# Mutating a minibinder against a Prochlorococcus annexin

The target is an annexin from Prochlorococcus, possibly a single domain of it: MKEMHNENNIMTSSAKKYNHYQNSSNKYSEFDKRKLRGKMNNLFNGSAEDKLKALNLAEELADKSTLPILRRGLKDMDPEIVELSASLIGKFK

The starting minibinder: PMSKAERKEFLKRIAKVLSKYPLEDIEEFLEVLEEDPGDGMSDEVMKEYIELLKEIRAKKEAEAAAQ

The predicted pose of the binder on its target:
Amino acid sequence: MKEMHNENNIMTSSAKKYNHYQNSSNKYSEFDKRKLRGKMNNLFNGSAEDKLKALNLAEELADKSTLPILRRGLKDMDPEIVELSASLIGKFK
Amino acid sequence: PMSKAERKEFLKRIAKVLSKYPLEDIEEFLEVLEEDPGDGMSDEVMKEYIELLKEIRAKKEAEAAAQ
């Protein structure tokens, strides 16, 4: 179990991630976005673990329509949730 | 509801994290908090949070003016 490809994977990883989220409509229809936002809202009624799942979905969707969820996260009592939410808000603008 | 110890730890952690953001982000965070109170956070905690952000904003404004 050796990590033999770190140097090459760094550039590929960054390019892959950026391209994947560059245009939020690339992978998700408006119907899919609405369903995902509904799931995010439900998750935000749950545990800190559930809220982290919701924020991960918001990051994957990479769309301005997740701003209401991220803004809700800024008002969370869990500092980890606030931190991630603030980070995502800054990246999507 | 948050205990007093949890509230203090929350605010301490938030201060460290959010003080790294530029002024324009701090202003947006304040708009968010003042526009609509959050679920599950007491009025007292929310007030302390807003006051913390105002302190961060003031520091960043002073730093910009000192340039």

All structures and effects on binding described here come from computation, not experiment.

## Glu24Asp/Ala64Glu

Problem: Does Glu24Asp/Ala64Glu compromise binding relative to the starting design?

Solution: No, predicted binding is about equal, and the starting design remains the running best. Neither original residue holds a steady target contact. Asp24 only grazes target Lys93 and Glu64 stays clear, leaving the interface little changed.

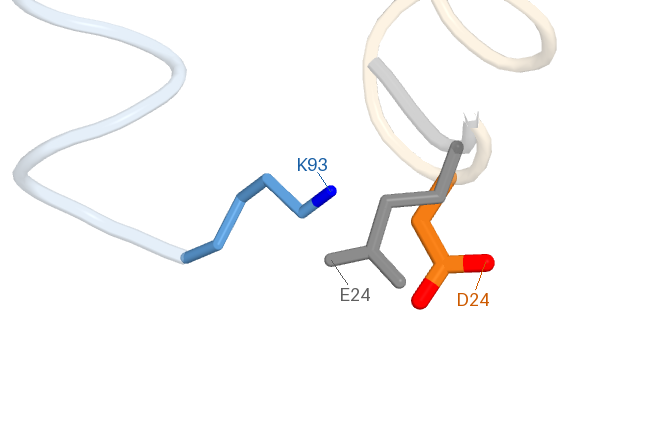
Glu24Asp beside target Lys93, with the old side chain gray, the new one orange and the target's residue blue. These views use one predicted model apiece and draw its polar contacts as dashes; the discussion ignores those that don't recur across predictions.

## Phe10Val/Ile14Val/Phe29Val/Met41Asn

Problem: Does Phe10Val/Ile14Val/Phe29Val/Met41Asn cost us anything in binding?

Solution: Yes, predicted binding falls sharply, and no reliable complex emerges. The original side chains together cover target Leu74, Lys75, Met77, Pro79, Val82 and Ala86. Shrinking all four probably strips the packing from this largely hydrophobic surface.

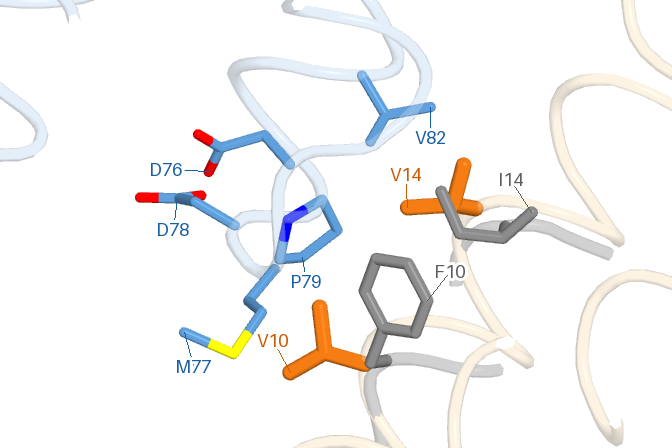
Phe10Val/Ile14Val, overlaid on the earlier pose, near target Met77, Pro79 and Val82.

## Leu18Ile/Glu28Phe/Leu33Ser/Gly38Val

Problem: After Leu18Ile/Glu28Phe/Leu33Ser/Gly38Val, how well does this binder bind?

Solution: Far less well, by prediction, and its placement becomes uncertain. Phe28 cannot reproduce Glu28's salt bridge to target Lys93, and Ser33 lacks the bulk that Leu33 rests against target Lys75. Either could matter, as could the changes at the marginal contacts Leu18 and Gly38.

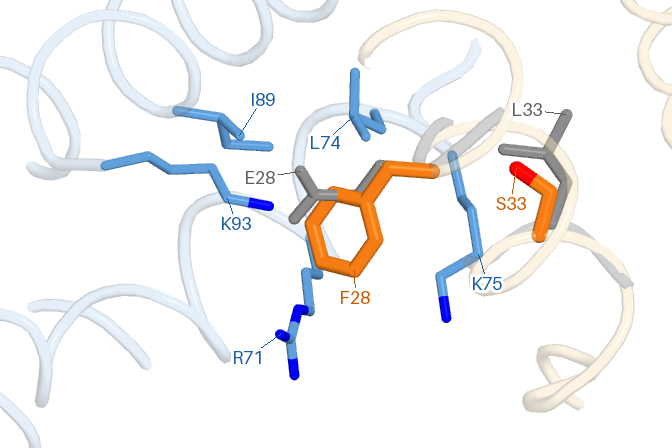
Glu28Phe/Leu33Ser, overlaid on the earlier pose, near target Leu74, Lys75 and Lys93.

## Leu18Phe

Problem: Does Leu18Phe compromise binding relative to the running best?

Solution: No, it is a predicted improvement and is carried forward. In the binder's first helix, Leu18 hardly reaches target Ala86, whereas Phe18 packs against both Val82 and Ala86. Binder Leu33 also gains target Leu74. The larger ring probably fills hydrophobic space that leucine leaves open.

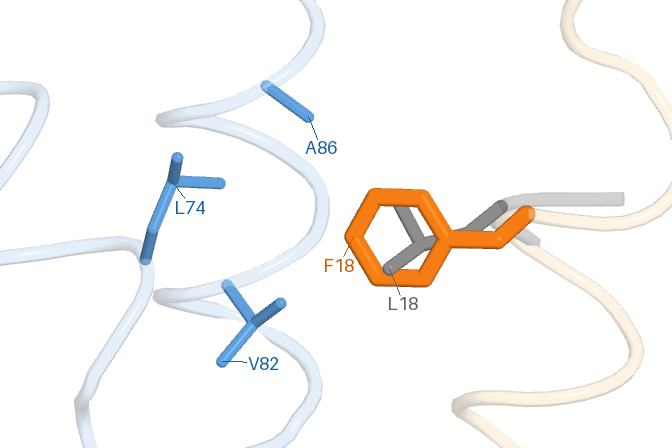
Leu18Phe with target Leu74, Val82 and Ala86.

## Phe10Leu/Asp39Gln

Problem: Does Phe10Leu/Asp39Gln cost us anything in binding?

Solution: Yes, the computed loss is large. Leu10 still meets target Met77 and Pro79, and Gln39, like Asp39, skims target Arg72. Binder Phe18 trades target Ala86 for Leu74. These modest shifts do not explain so steep a drop.

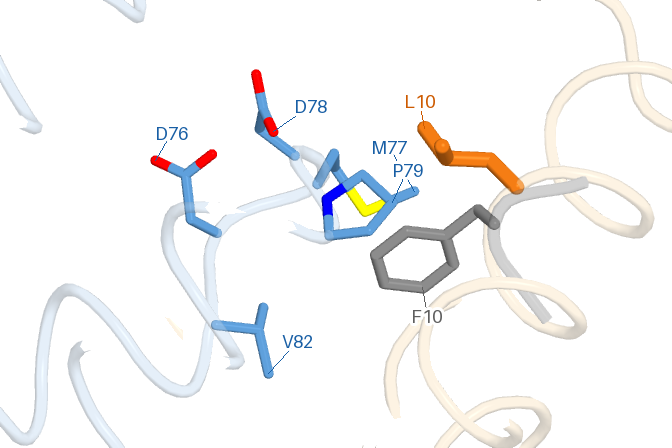
Phe10Leu with target Met77, Pro79 and Val82.

## Met41Asp/Tyr49Ile

Problem: After Met41Asp/Tyr49Ile, how well does this binder bind?

Solution: It is expected to bind much less well. Charged Asp41 gives up methionine's packing against target Met77, and Ile49 has no hydroxyl to hydrogen-bond with the backbone of target Leu74. Binder Phe18 also loses target Val82 and Ala86, suggesting a wider disturbance.

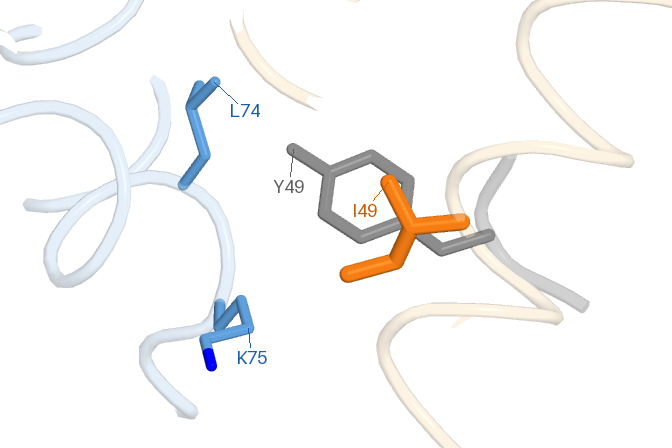
Tyr49Ile near target Leu74 and Lys75, with the old binder overlaid on the new pose.

## Val17Ile/Gly40Ala

Problem: Does Val17Ile/Gly40Ala compromise binding relative to the running best?

Solution: No, modelled binding improves, and both mutations join Phe18 in the running best. Ile17 keeps target Glu83 and adds Pro79, while loop residue Ala40 now brushes target Lys75, Asp76 and Met77. Binder Phe18 gains target Leu74, and binder Asp36 regains a salt bridge to target Lys75. Either added carbon may tighten the fit.

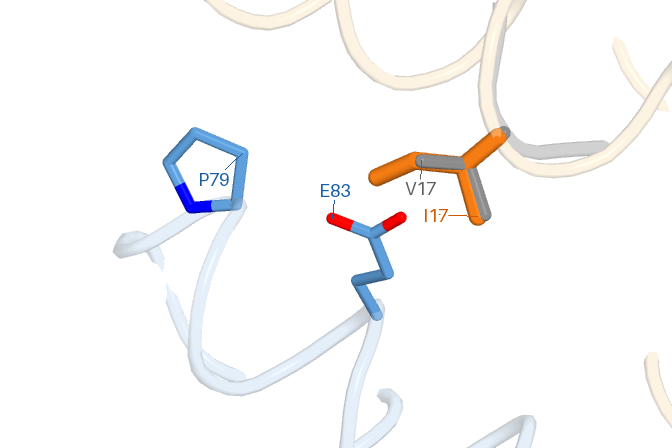
Val17Ile with target Pro79 and Glu83.

## Ile17Val/Leu33Phe

Problem: Does Ile17Val/Leu33Phe cost us anything in binding?

Solution: Yes, much predicted binding is lost. Val17 lets go of target Pro79, and Phe33 lies against target Lys75 instead of Leu74, although binder Lys20 gains a salt bridge to target Glu83. Since earlier designs accommodate Val17, the bulky ring in the second helix is the likelier culprit.

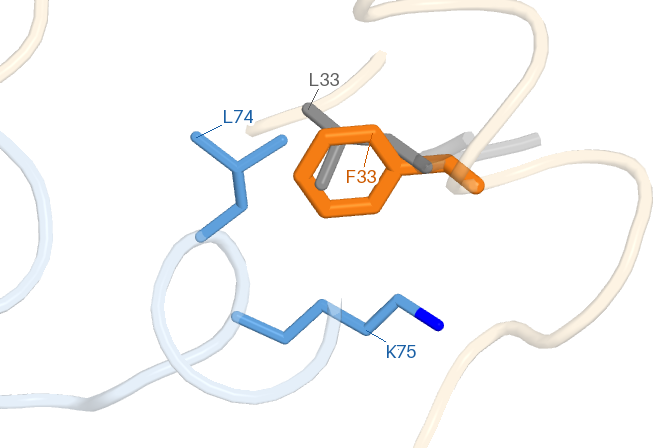
Leu33Phe with target Leu74 and Lys75.

## Tyr21His

Problem: After Tyr21His, how well does this binder bind?

Solution: About as well as before, by prediction, so the running best keeps Tyr21. Histidine in this loop preserves packing against target Ala86 but drops the hydrogen bond to the backbone of target Ser87. That bond therefore seems dispensable.

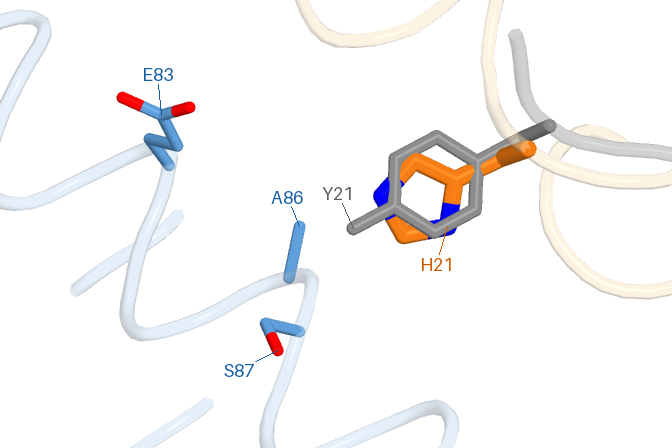
Tyr21His with target Glu83, Ala86 and Ser87.

## Glu28Ile/Val32Ile/Ala40Gly/Glu48Gly

Problem: Does Glu28Ile/Val32Ile/Ala40Gly/Glu48Gly compromise binding relative to the running best?

Solution: No, it is predicted to match it, and is not adopted. Ile28 replaces the salt bridge to target Lys93 with packing, Gly40 loses alanine's light contacts, and position 48 stays off the interface. Meanwhile Ile32 adds target Ile89, and binder Lys20 pairs with target Glu83. Gains and losses may cancel.

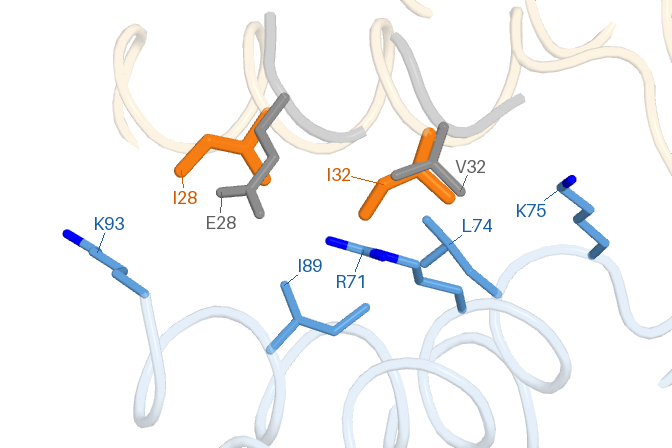
Glu28Ile/Val32Ile with target Arg71, Leu74, Ile89 and Lys93.

## Met2His/Lys20Gln/Tyr21Arg/Gly38Glu

Problem: Does Met2His/Lys20Gln/Tyr21Arg/Gly38Glu cost us anything in binding?

Solution: Yes, computed binding weakens. Arg21 only skims target Ala86, Ser87 and Gly90, losing tyrosine's packing and hydrogen bond, and neither Gln20 nor Glu38 holds a contact. Binder Leu33 loses target Leu74, and binder Asp36 its salt bridge to target Lys75. These losses apparently outweigh the packing at target Met77, which His2 keeps and binder Val45 joins.

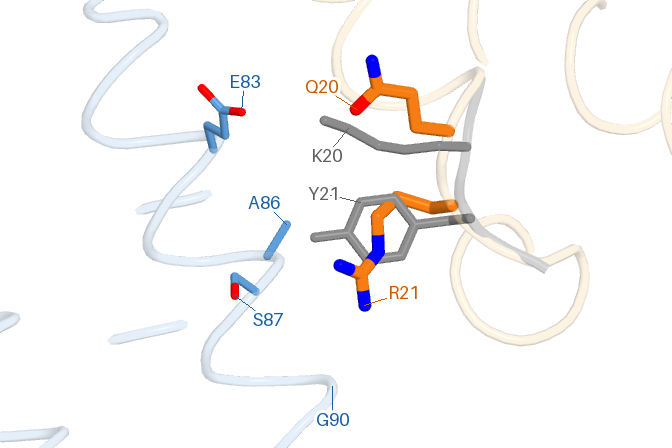
Lys20Gln/Tyr21Arg with target Glu83, Ala86, Ser87 and Gly90.

## Phe10Ile/Tyr21Val

Problem: After Phe10Ile/Tyr21Val, how well does this binder bind?

Solution: The prediction is far weaker binding. Ile10 retains target Met77 and Pro79, but short Val21 loses target Ala86 and Ser87. Despite some new packing elsewhere, binder Val32 and Leu33 both leave target Leu74. Removing two rings may change how the binder sits.

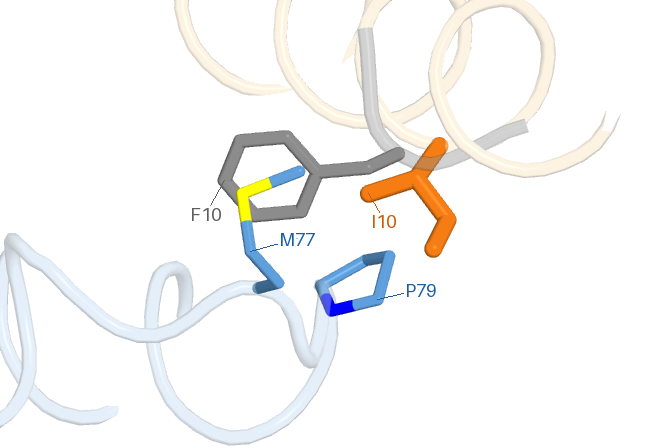
Phe10Ile near target Met77 and Pro79, with the old binder overlaid on the new pose.

## Met2Asn

Problem: Does Met2Asn compromise binding relative to the running best?

Solution: Yes, predicted binding suffers. Met2, near the binder's N-terminus, lies against target Met77, and the shorter, polar asparagine does not. A new salt bridge from binder Lys20 to target Glu83 fails to compensate, suggesting that covering Met77 matters more.

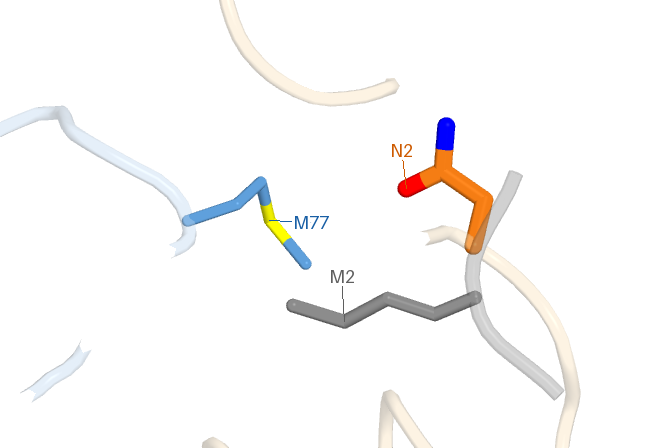
Met2Asn with target Met77.

## Ile17Thr/Glu24Asp

Problem: Does Ile17Thr/Glu24Asp cost us anything in binding?

Solution: No, modelled binding holds, and the running best is unchanged. Thr17 loses target Pro79 but hydrogen-bonds to target Glu83, plausibly an even trade, while position 24 still grazes target Lys93. Binder Phe18 loses target Leu74, but binder Phe10 and Glu28 pick up target Val82 and Arg71, respectively.

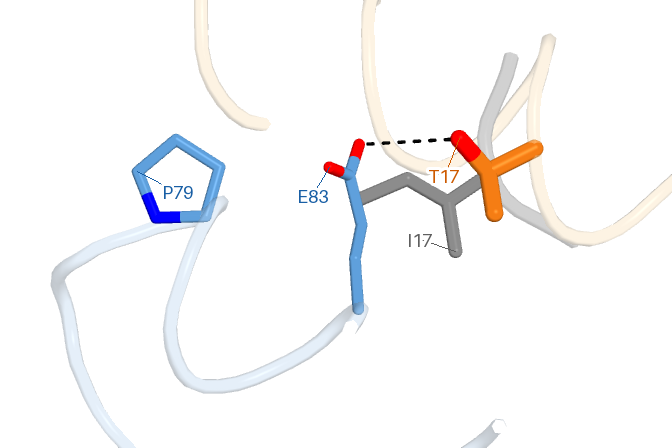
Ile17Thr with target Pro79 and Glu83.

## Phe10Leu/Arg13Lys/Ile14Asn/Phe18Leu

Problem: After Phe10Leu/Arg13Lys/Ile14Asn/Phe18Leu, how well does this binder bind?

Solution: This mutant is expected to bind far less well. Leu10 and Lys13 keep their partners, and Asn14 even adds a hydrogen bond to the backbone of target Met77. However, Leu18 loses target Leu74 and Ala86, and binder Phe29 loses target Ile89. Undoing the favorable Leu18Phe probably contributes.

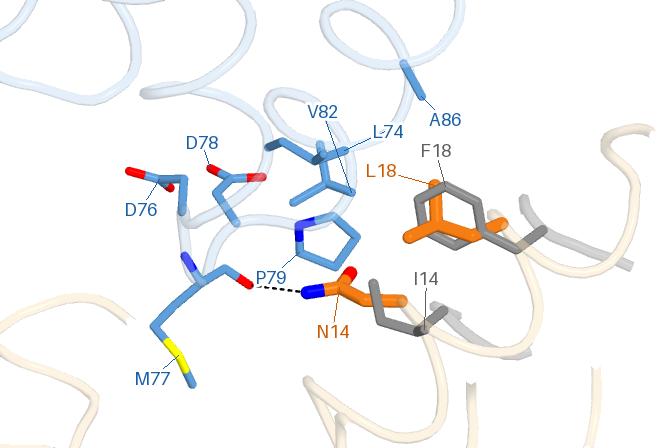
Ile14Asn/Phe18Leu with target Leu74, Met77, Pro79, Val82 and Ala86.

## Phe10Tyr/Val32Ala/Asp36Glu/Tyr49Glu

Problem: Does Phe10Tyr/Val32Ala/Asp36Glu/Tyr49Glu compromise binding relative to the running best?

Solution: Yes, severely, according to the prediction. Tyr10 gains a hydrogen bond to the backbone of target Asp76, but target Leu74 loses both Val32's packing and Tyr49's hydrogen bond. Glu36 keeps the salt bridge to target Lys75 without the backbone hydrogen bond. A looser grip around these two target residues is a plausible cause.

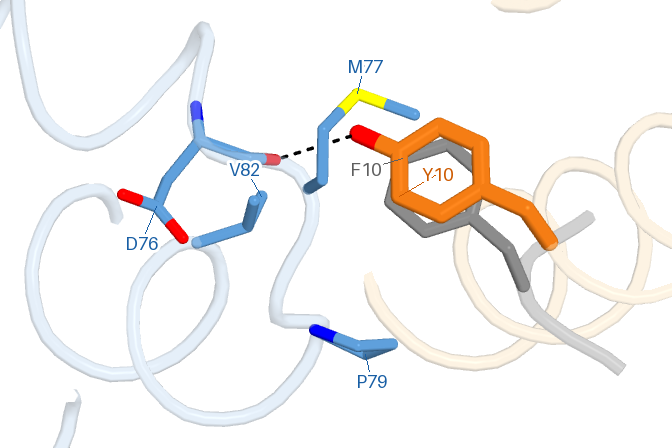
Phe10Tyr with target Asp76, Met77 and Pro79.

## Tyr21Asn/Glu24Thr/Pro37Lys/Ala40Ser

Problem: Does Tyr21Asn/Glu24Thr/Pro37Lys/Ala40Ser cost us anything in binding?

Solution: Yes, computed binding declines. Asn21 scarcely reaches target Ala86, Lys37 and Ser40 give up light contacts with target Lys75, and Thr24 remains peripheral. Binder Leu33 also leaves target Leu74. The thinner packing probably outweighs a new salt bridge from binder Glu28 to target Arg71.

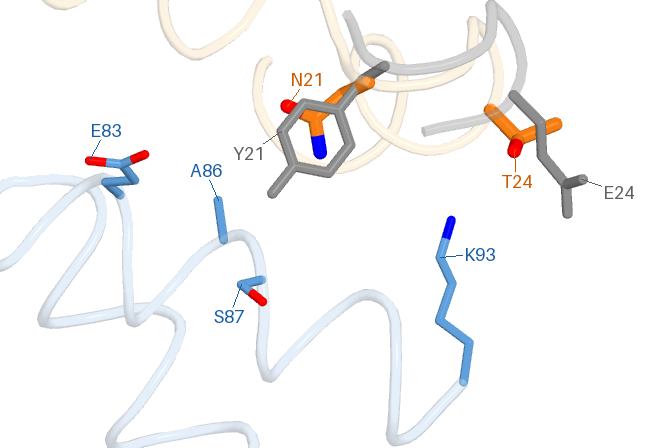
Tyr21Asn/Glu24Thr with target Ala86, Ser87 and Lys93.

## Tyr21His/Val32Ile/Ser42Asn/Val45Ala

Problem: After Tyr21His/Val32Ile/Ser42Asn/Val45Ala, how well does this binder bind?

Solution: Better than before, by prediction, and all four mutations are kept. His21 retains target Ala86, and Ile32 retains target Arg71 and Leu74. Loop residue Asn42 newly packs against target Met77, Ala45 brushes it, and binder Leu33 adds target Lys75. Tyr21His alone is neutral, so the extra cover on Met77 may help, though no mutant isolates it.

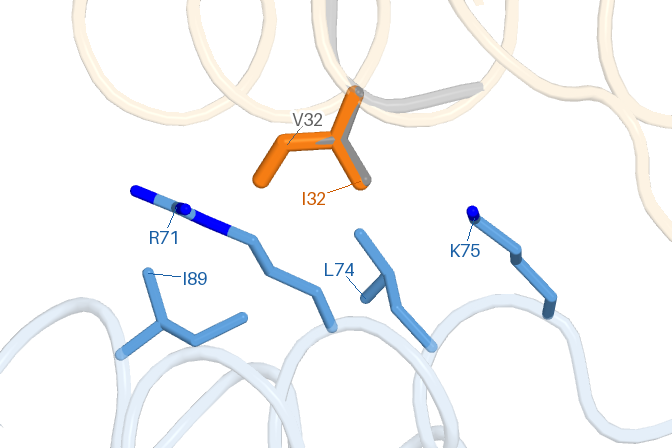
Val32Ile with target Arg71, Leu74, Lys75 and Ile89.

## What this target wants from a binder

The overall best design: PMSKAERKEFLKRIAKIFSKHPLEDIEEFLEILEEDPGDAMNDEAMKEYIELLKEIRAKKEAEAAAQ

It carries Val17Ile/Leu18Phe/Tyr21His/Val32Ile/Gly40Ala/Ser42Asn/Val45Ala and is predicted to bind far better than the start, with a confidently modelled interface.

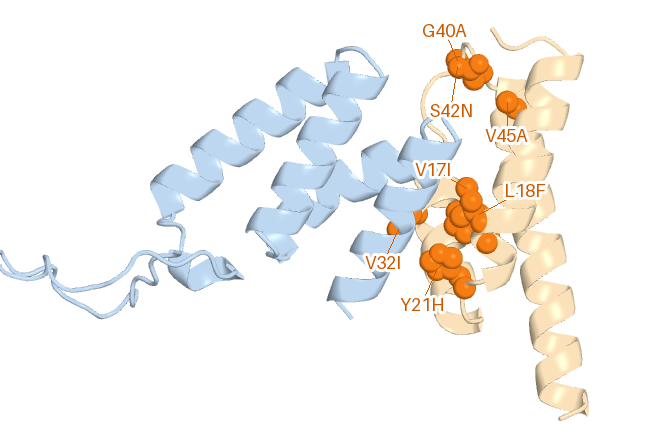
The whole final complex, with the target pale blue, the binder pale orange and side chains that differ from the start as orange spheres.

The predictions favor broad hydrophobic cover of target Leu74, Met77, Pro79, Val82 and Ala86. Single mutations give the clearest evidence: binder position 18 prefers phenylalanine to leucine, and position 2 prefers methionine to asparagine. Binder Phe10, Ile14, Ile17, Phe29, Ile32 and Leu33 extend the packing, with Asn42 and Met46 against target Met77. Around this patch, binder Asp25 and Glu28 pair with target Lys93, Asp36 pairs with target Lys75, and Tyr49 hydrogen-bonds to the backbone of target Leu74.

Binder position 21 accepts either a tyrosine or a histidine ring, and position 17 tolerates threonine. The predictions argue against replacing Phe10, Leu33 or Tyr49, shrinking Ile14, or removing the ring at position 21, although each warning rests on combined mutations. They also discourage giving up packing across the central patch in exchange for extra salt bridges or hydrogen bonds.